Substitutions in a nanobody designed against a Bacteroidota protein

The target is a type I restriction enzyme R protein N-terminal domain-containing protein from Bacteroidota.

Target sequence, possibly a single domain: MIPLNLPSFDIKLQGTREHPRIFDILRRRYISLTPEEWVRQSFIHYLIHHLGYPSTLLANEISLKVGQKTLRADSVLFNQSLQPRMIIEYKAPTIEITQKVFDQISAYNLLLHADYLIVSNGMKHYCCKMDYIGKKYLFLDHIPRYEEL

Starting nanobody, numbered sequentially along the chain: QVQLVESGGSLVQPGGSLRLSCAASGRTLDIYVIGWFRQAPGKEREFVAAILWSASIANYADSAKGRFTLSRDNTKNTVYLQMNSLKPDDTAVYYCAALPLPSDVRPSESYQYWGQGTQVTVSS

In silico complex, binder last:
Amino acid sequence: MIPLNLPSFDIKLQGTREHPRIFDILRRRYISLTPEEWVRQSFIHYLIHHLGYPSTLLANEISLKVGQKTLRADSVLFNQSLQPRMIIEYKAPTIEITQKVFDQISAYNLLLHADYLIVSNGMKHYCCKMDYIGKKYLFLDHIPRYEEL
Amino acid sequence: QVQLVESGGSLVQPGGSLRLSCAASGRTLDIYVIGWFRQAPGKEREFVAAILWSASIANYADSAKGRFTLSRDNTKNTVYLQMNSLKPDDTAVYYCAALPLPSDVRPSESYQYWGQGTQVTVSS
């Protein structure tokens, strides 16, 4: 697997070279291993084990129905009131993360009203905090710990 | 439009168990959350529990924690409320409700669609 800019985690792998599989700790099942999935699972482990995020409030590959639209998010953190608090999007490690990605996810977030948006390709990790009054988002210099949210 | 039909309410002894069902039909793609509320005679309707339509992420009232469990059968558009260790204080009409957009799940005012209710009676 490509080394990421994240700590090492005990991630369970299975399957064959032709059909590799990775354990999703949130959905509790093995799924197909792709470069993007390697990033997702590594990042979820980072949130839980290093940054204190509760696994019971995280969901992977979730479709949310908002009005007439279906919004698909790669990962979502919910608060105790079942509202989205953070939306996370992943890219394969070879894909460059651009400002356009954040413009697109922030437009989707107008319906979800999450407070934080994250995009990661496993090599670079970007987090912004939504400012709904100022109608903008502000980049943070780190991925926040759960208690900072 | 979303239609909700509750079922499974009955008379049970204290300490017993029941599973309530909330079957959703119509525009079920417009559902964000299914919530359960209850109303005892002479009391206001109170929040019991809520679950995301698309994931097993749930919130429980303090009175339900540890005794009640929400689940969803993706193939049947149905949410289940498993109620264990039932007490006389759980006696009420139980309603399921649908919340179409992200909002606070605890106030009954957040919910746009309501079922007709199913009676649960806990008595010897």

All structures and effects on binding here are computed, and none has been tested by experiment.

1. We begin with Tyr32His in the nanobody's CDR1. The tyrosine rests against target Leu64 and hydrogen-bonds to the backbone of target Leu82. By the model, the variant is far less likely to bind than the starting design, which remains the incumbent. No reliable bound structure emerges, so we can only infer that histidine, shorter and more polar, cannot both cover the leucine and reach the backbone.

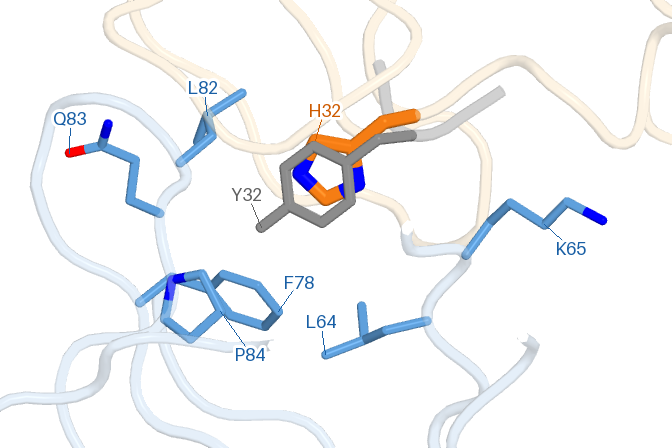
Tyr32His near target Leu64, Phe78 and Leu82, with the old side chain in gray, the new one in orange and target residues in blue. In every panel, a dashed line is a polar contact in that particular model; the text counts only contacts that most of the models share.

2. Next comes Leu52Asp in CDR2, where the leucine lies against target Phe78. The substitution is predicted to be strongly deleterious, and we discard it. The model cannot place this variant with confidence. A carboxylate beside a phenyl ring would probably give up its water and find no polar partner in return.

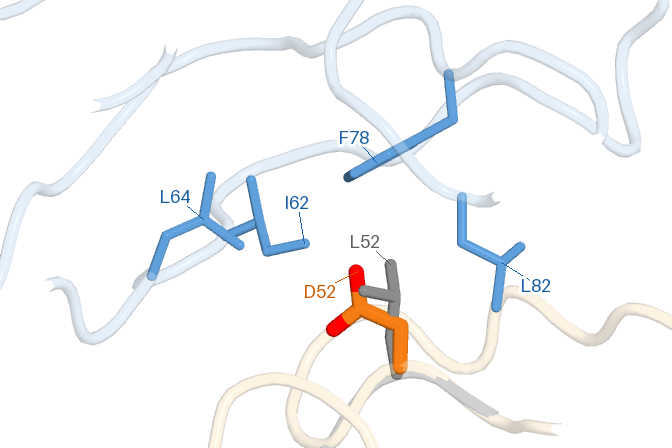
Leu52Asp, overlaid on the earlier design's pose, with target Ile62, Leu64, Phe78 and Leu82.

3. This step combines Tyr32Ile/Asp104Ser. Tyr32 contacts target Leu64 and Leu82, while Asp104 in CDR3 only grazes target Ser81 and Gln83. The pair is much less likely to bind, by the model, and the incumbent stands. The pose is uncertain, and we cannot separate the two effects. Position 32 is the natural suspect, since isoleucine has neither a ring nor a hydrogen-bonding group.

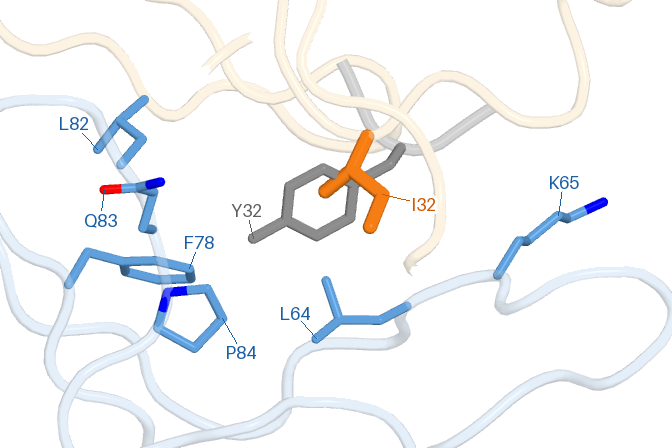
Tyr32Ile with target Leu64, Phe78 and Leu82 among the surrounding residues.

4. Leu52Pro returns to the nanobody leucine that meets target Phe78. The predicted effect is severely deleterious, so the leucine stays. We have no dependable complex to inspect. Proline may distort CDR2, but it also shares a simpler shortcoming with aspartate: neither offers leucine's projecting hydrocarbon side chain.

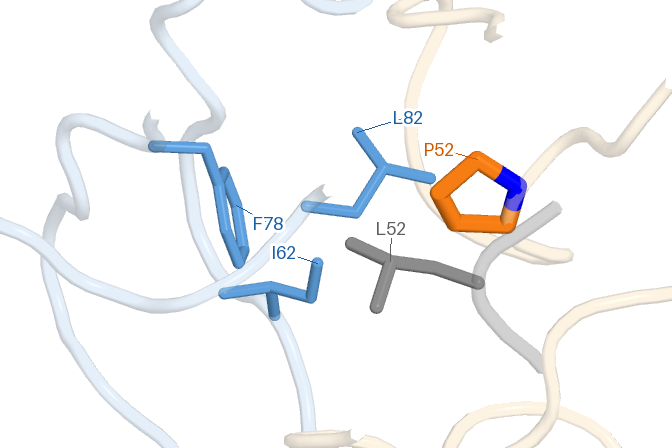
Leu52Pro beside target Ile62, Phe78 and Leu82.

5. Now consider Asn59Ile in CDR2. The asparagine hydrogen-bonds to the backbone of target Gln80 and leans on target Leu82. The model makes this variant far more likely to bind, and it becomes the incumbent. Ile59 gives up the hydrogen bond and lies along target Gln80, Ser81 and Leu82. Nonpolar contact with this loop is apparently worth more than the bond, perhaps because an amide could be satisfied just as well by water.

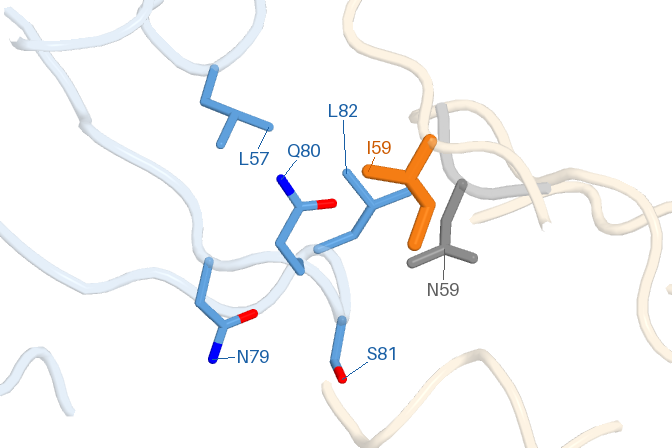
Asn59Ile alongside target Gln80, Ser81 and Leu82.

6. Ala50Tyr/Ile51Met alters two adjacent CDR2 residues, each in only faint contact with target Leu82. Together they are predicted to be highly deleterious, and neither is kept. The model finds no convincing pose. A tyrosine in the space of an alanine could crowd the target loop or the nanobody itself, though the methionine may also contribute.

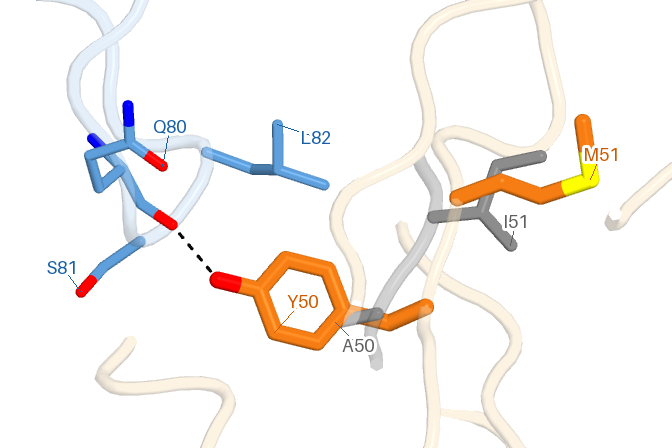
Ala50Tyr/Ile51Met near target Gln80, Ser81 and Leu82.

7. Ile51Leu changes just one of that pair, the isoleucine that brushes target Leu82. This substitution is predicted to be neutral, and the incumbent keeps Ile51. The leucine is equally peripheral, which probably explains why exchanging isomers matters so little. A backbone hydrogen bond appears between nanobody Val105 and target Ser81, without a clear predicted benefit.

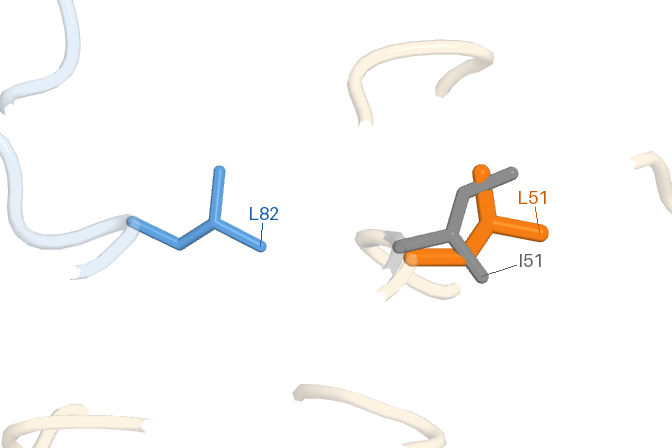
Ile51Leu and target Leu82.

8. In CDR3 we have Arg106Tyr, replacing an arginine that hydrogen-bonds to the backbone of target Gln80. By the model, the variant is less likely to bind, so we retain arginine. Tyrosine bonds to the same backbone, but nanobody Asp104 loses a hydrogen bond that it makes to target Ser81 in the incumbent. The rigid ring may shift the loop slightly, or the missing positive charge may matter.

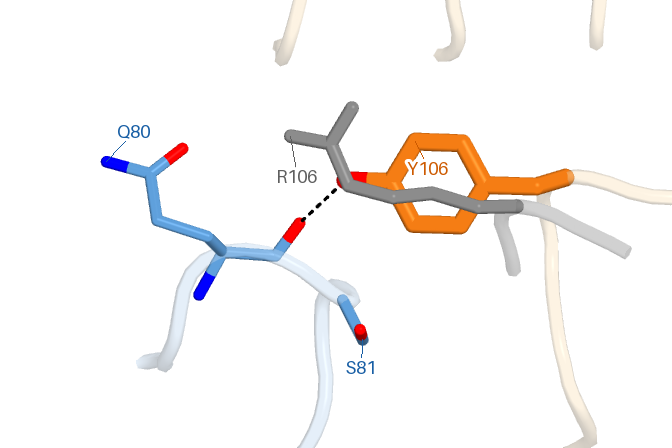
Arg106Tyr next to target Gln80 and Ser81.

9. Ser103Lys/Asp104Asn also falls in CDR3. Ser103 skims target Ser81 and Gln83, and Asp104 hydrogen-bonds to Ser81. The combination is predicted to be beneficial and joins Ile59 in the new incumbent. Lys103 remains at the margin, whereas Asn104 keeps the bond and also packs against Ser81. Elsewhere, nanobody Val105 gains a backbone hydrogen bond to that serine, nanobody Ile57 reaches target Leu58, and nanobody Val33 loses its packing with target Leu82. A better-seated loop or a more positive charge could be responsible, and we cannot credit either substitution alone.

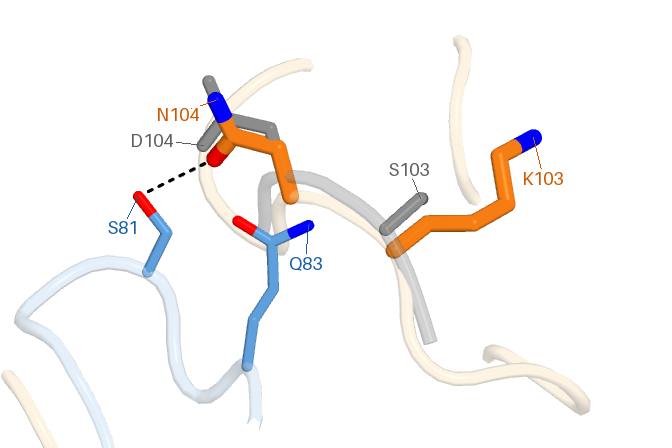
Ser103Lys/Asp104Asn with target Ser81 and Gln83.

10. Tyr32Trp/Ile57Thr involves both CDR1 and CDR2. Tyr32 bridges target Leu64 and the Leu82 backbone, and Ile57 nestles against target Leu57, Leu58, Ala59 and Phe78. Binding becomes far less likely, by the model, and we set the pair aside. With no trustworthy pose, either change could be the cause. Tryptophan is bulkier than tyrosine and holds its donor elsewhere, while threonine brings a smaller, polar group to a hydrophobic patch.

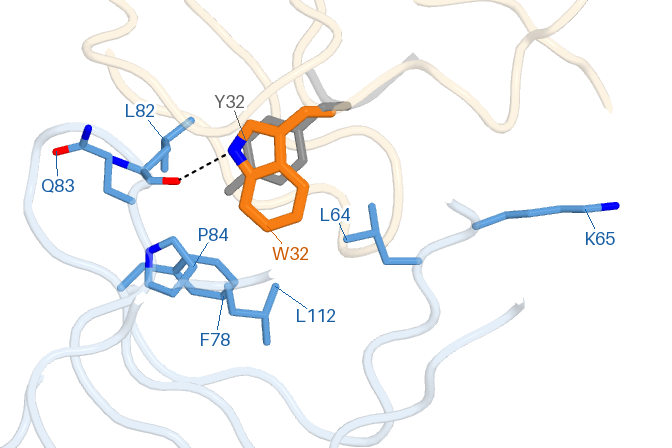
Tyr32Trp near target Leu64, Phe78, Leu82 and Leu112.

11. Next is Asp30Glu/Ile59Trp. Asp30 in CDR1 forms a salt bridge with target Lys65, and Ile59 covers target Gln80 through Leu82. These substitutions are predicted to be strongly deleterious, leaving the incumbent in place. The bound arrangement is unresolved. Glutamate preserves the charge, so we might suspect that tryptophan is too large for the site, but a longer acid could also misalign the salt bridge.

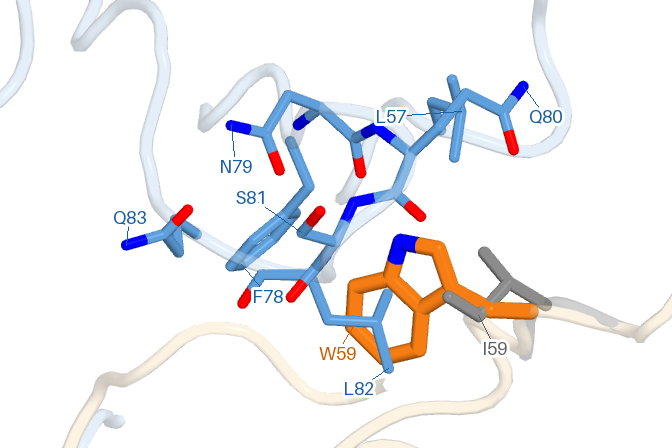
Ile59Trp, overlaid on the earlier design's pose, with target Leu57 and Phe78 through Gln83.

12. Leu101Ile concerns a CDR3 residue that began against target Val66 but, in the incumbent, only just reaches target Gly67. The prediction is neutral, and Leu101 stays. Isoleucine makes the same marginal contact, suggesting that the target is largely indifferent to how this side chain branches.

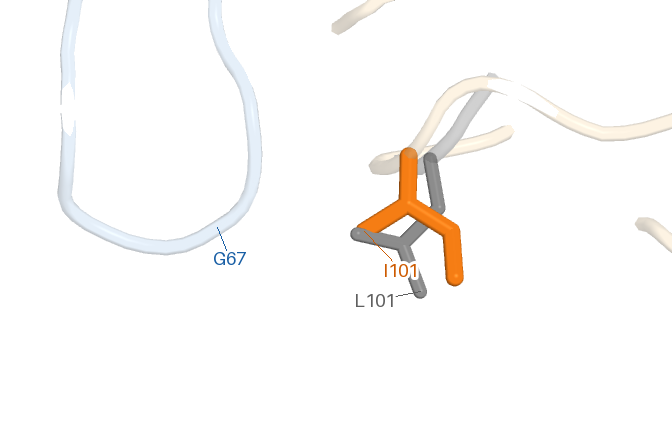
Leu101Ile beside target Gly67.

13. Tyr32Leu/Arg106Phe replaces the tyrosine at target Leu64 and Leu82, along with the arginine bonded to the backbone of target Gln80. The model rates this variant as much less likely to bind, and we drop it. Its placement is unreliable, but neither new side chain can form a hydrogen bond, so two links to the target loop are presumably gone. We cannot say how much each costs.

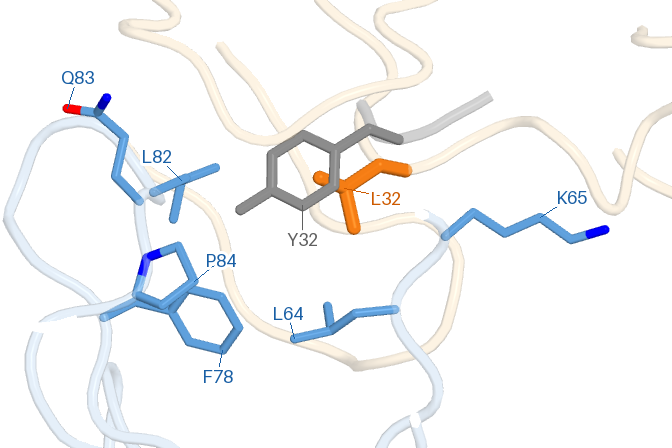
Tyr32Leu with nearby target residues including Leu64, Phe78 and Leu82.

14. Ile59Asn/Asn104Asp restores two starting residues while keeping Lys103. Ile59 lies along target Gln80 through Leu82, and Asn104 both bonds to and packs against target Ser81. The reversion is predicted to be deleterious by a wide margin, so the incumbent holds. Asn59 hydrogen-bonds to Gln80 at both backbone and side chain and still touches Leu82, while Asp104 preserves the Ser81 contacts. Nanobody Val33 regains target Leu82, but Ile57 loses target Leu58, and Val105 and Arg106 lose their bonds to the target backbone. This fits the inference from step 5 that packing at position 59 outweighs polar bonds, although position 104 changes too.

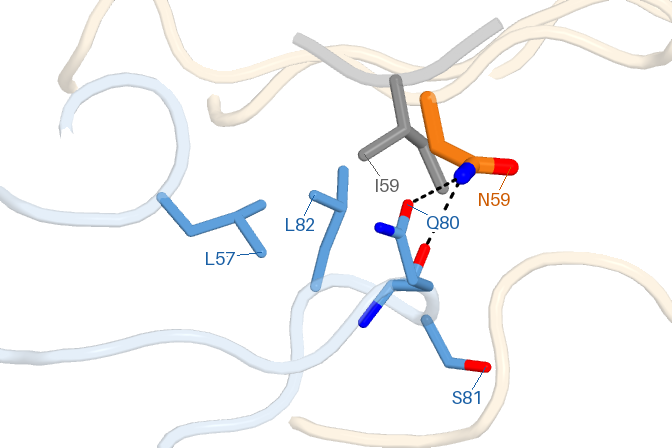
Ile59Asn with target Leu57, Gln80, Ser81 and Leu82.

15. Ile59Met/Asn104Leu takes the same two positions, which meet the target loop around Ser81. By the model, the result is far less likely to bind, and it is not carried forward. No well-defined complex is obtained. Leucine cannot supply asparagine's hydrogen bond, and flexible methionine may fit less snugly than isoleucine; either could account for the decline.

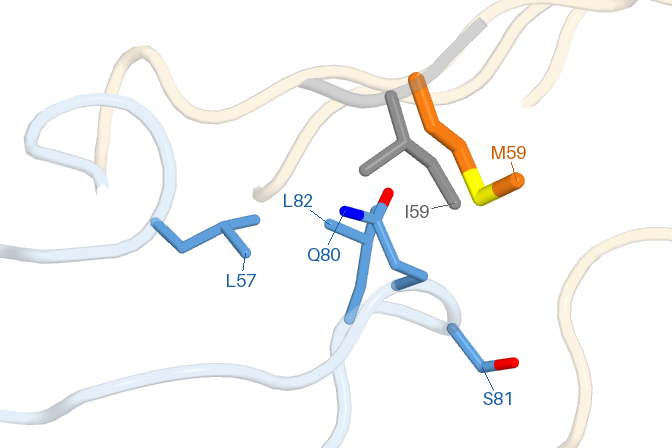
Ile59Met with target Leu57, Gln80, Ser81 and Leu82.

16. Pro102Ile replaces a CDR3 proline that sits against target Val66. The substitution is predicted to be beneficial, giving us a new incumbent. Ile102 packs against target Pro84 instead. Its longer nonpolar side chain may suit that surface better, or removing proline may let the loop settle; the exchange of contacts alone does not decide it.

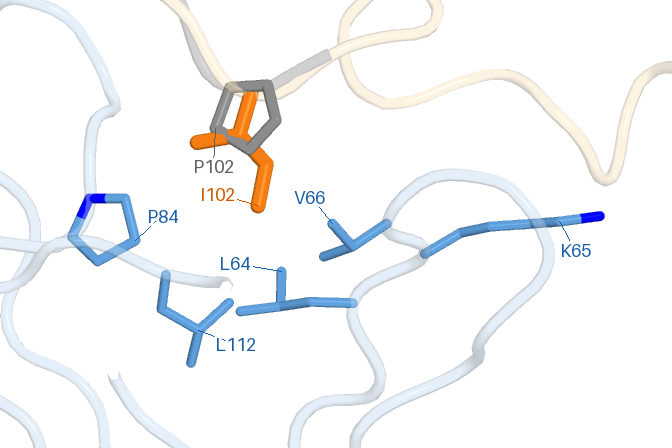
Pro102Ile among target Leu64, Lys65, Val66, Pro84 and Leu112.

The best design overall carries Asn59Ile/Pro102Ile/Ser103Lys/Asp104Asn. By the model, it is far more likely to bind than the starting nanobody, and its interface is predicted with confidence.

Its sequence is: QVQLVESGGSLVQPGGSLRLSCAASGRTLDIYVIGWFRQAPGKEREFVAAILWSASIAIYADSAKGRFTLSRDNTKNTVYLQMNSLKPDDTAVYYCAALPLIKNVRPSESYQYWGQGTQVTVSS

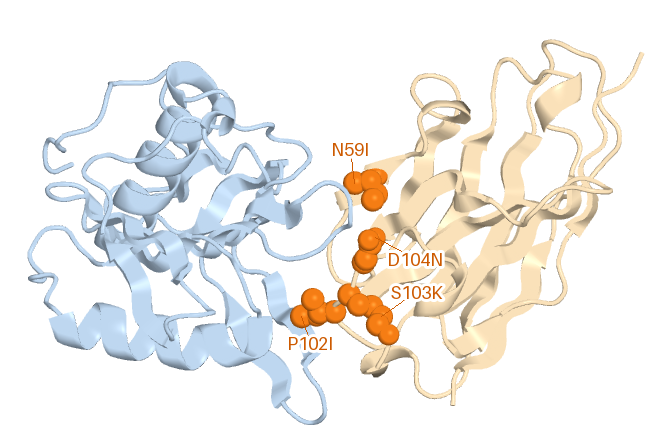
The whole final complex, with the target in pale blue, the nanobody in pale orange and side chains that differ from the start as orange spheres.

So what does this target want? The predictions favor hydrophobic side chains of moderate size. Nanobody Leu52 and Ile57 share target Phe78, Ile59 follows the target's Gln80 to Leu82 loop, and Ile102 meets target Pro84. They also favor tyrosine at nanobody position 32, where one residue covers target Leu64 and bonds to the Leu82 backbone. Every variant lacking it is predicted to fare far worse, although only histidine is tried alone.

Around this core, the favored design keeps well-placed polar groups: Asp30 opposite target Lys65, Asn104 and the Val105 backbone at target Ser81, and Arg106 at the Gln80 backbone. Nanobody Ser54 and Ala55 meet target Ser63 and Ile62, respectively, but are never varied. Positions 51 and 101 appear to tolerate swaps between leucine and isoleucine.

The predictions argue against aspartate or proline at nanobody position 52, asparagine at 59 and tyrosine at 106. More tentatively, since the evidence comes from paired substitutions, they discourage bulky aromatics at 50 or 59, methionine at 59, threonine at 57 and leucine at 104.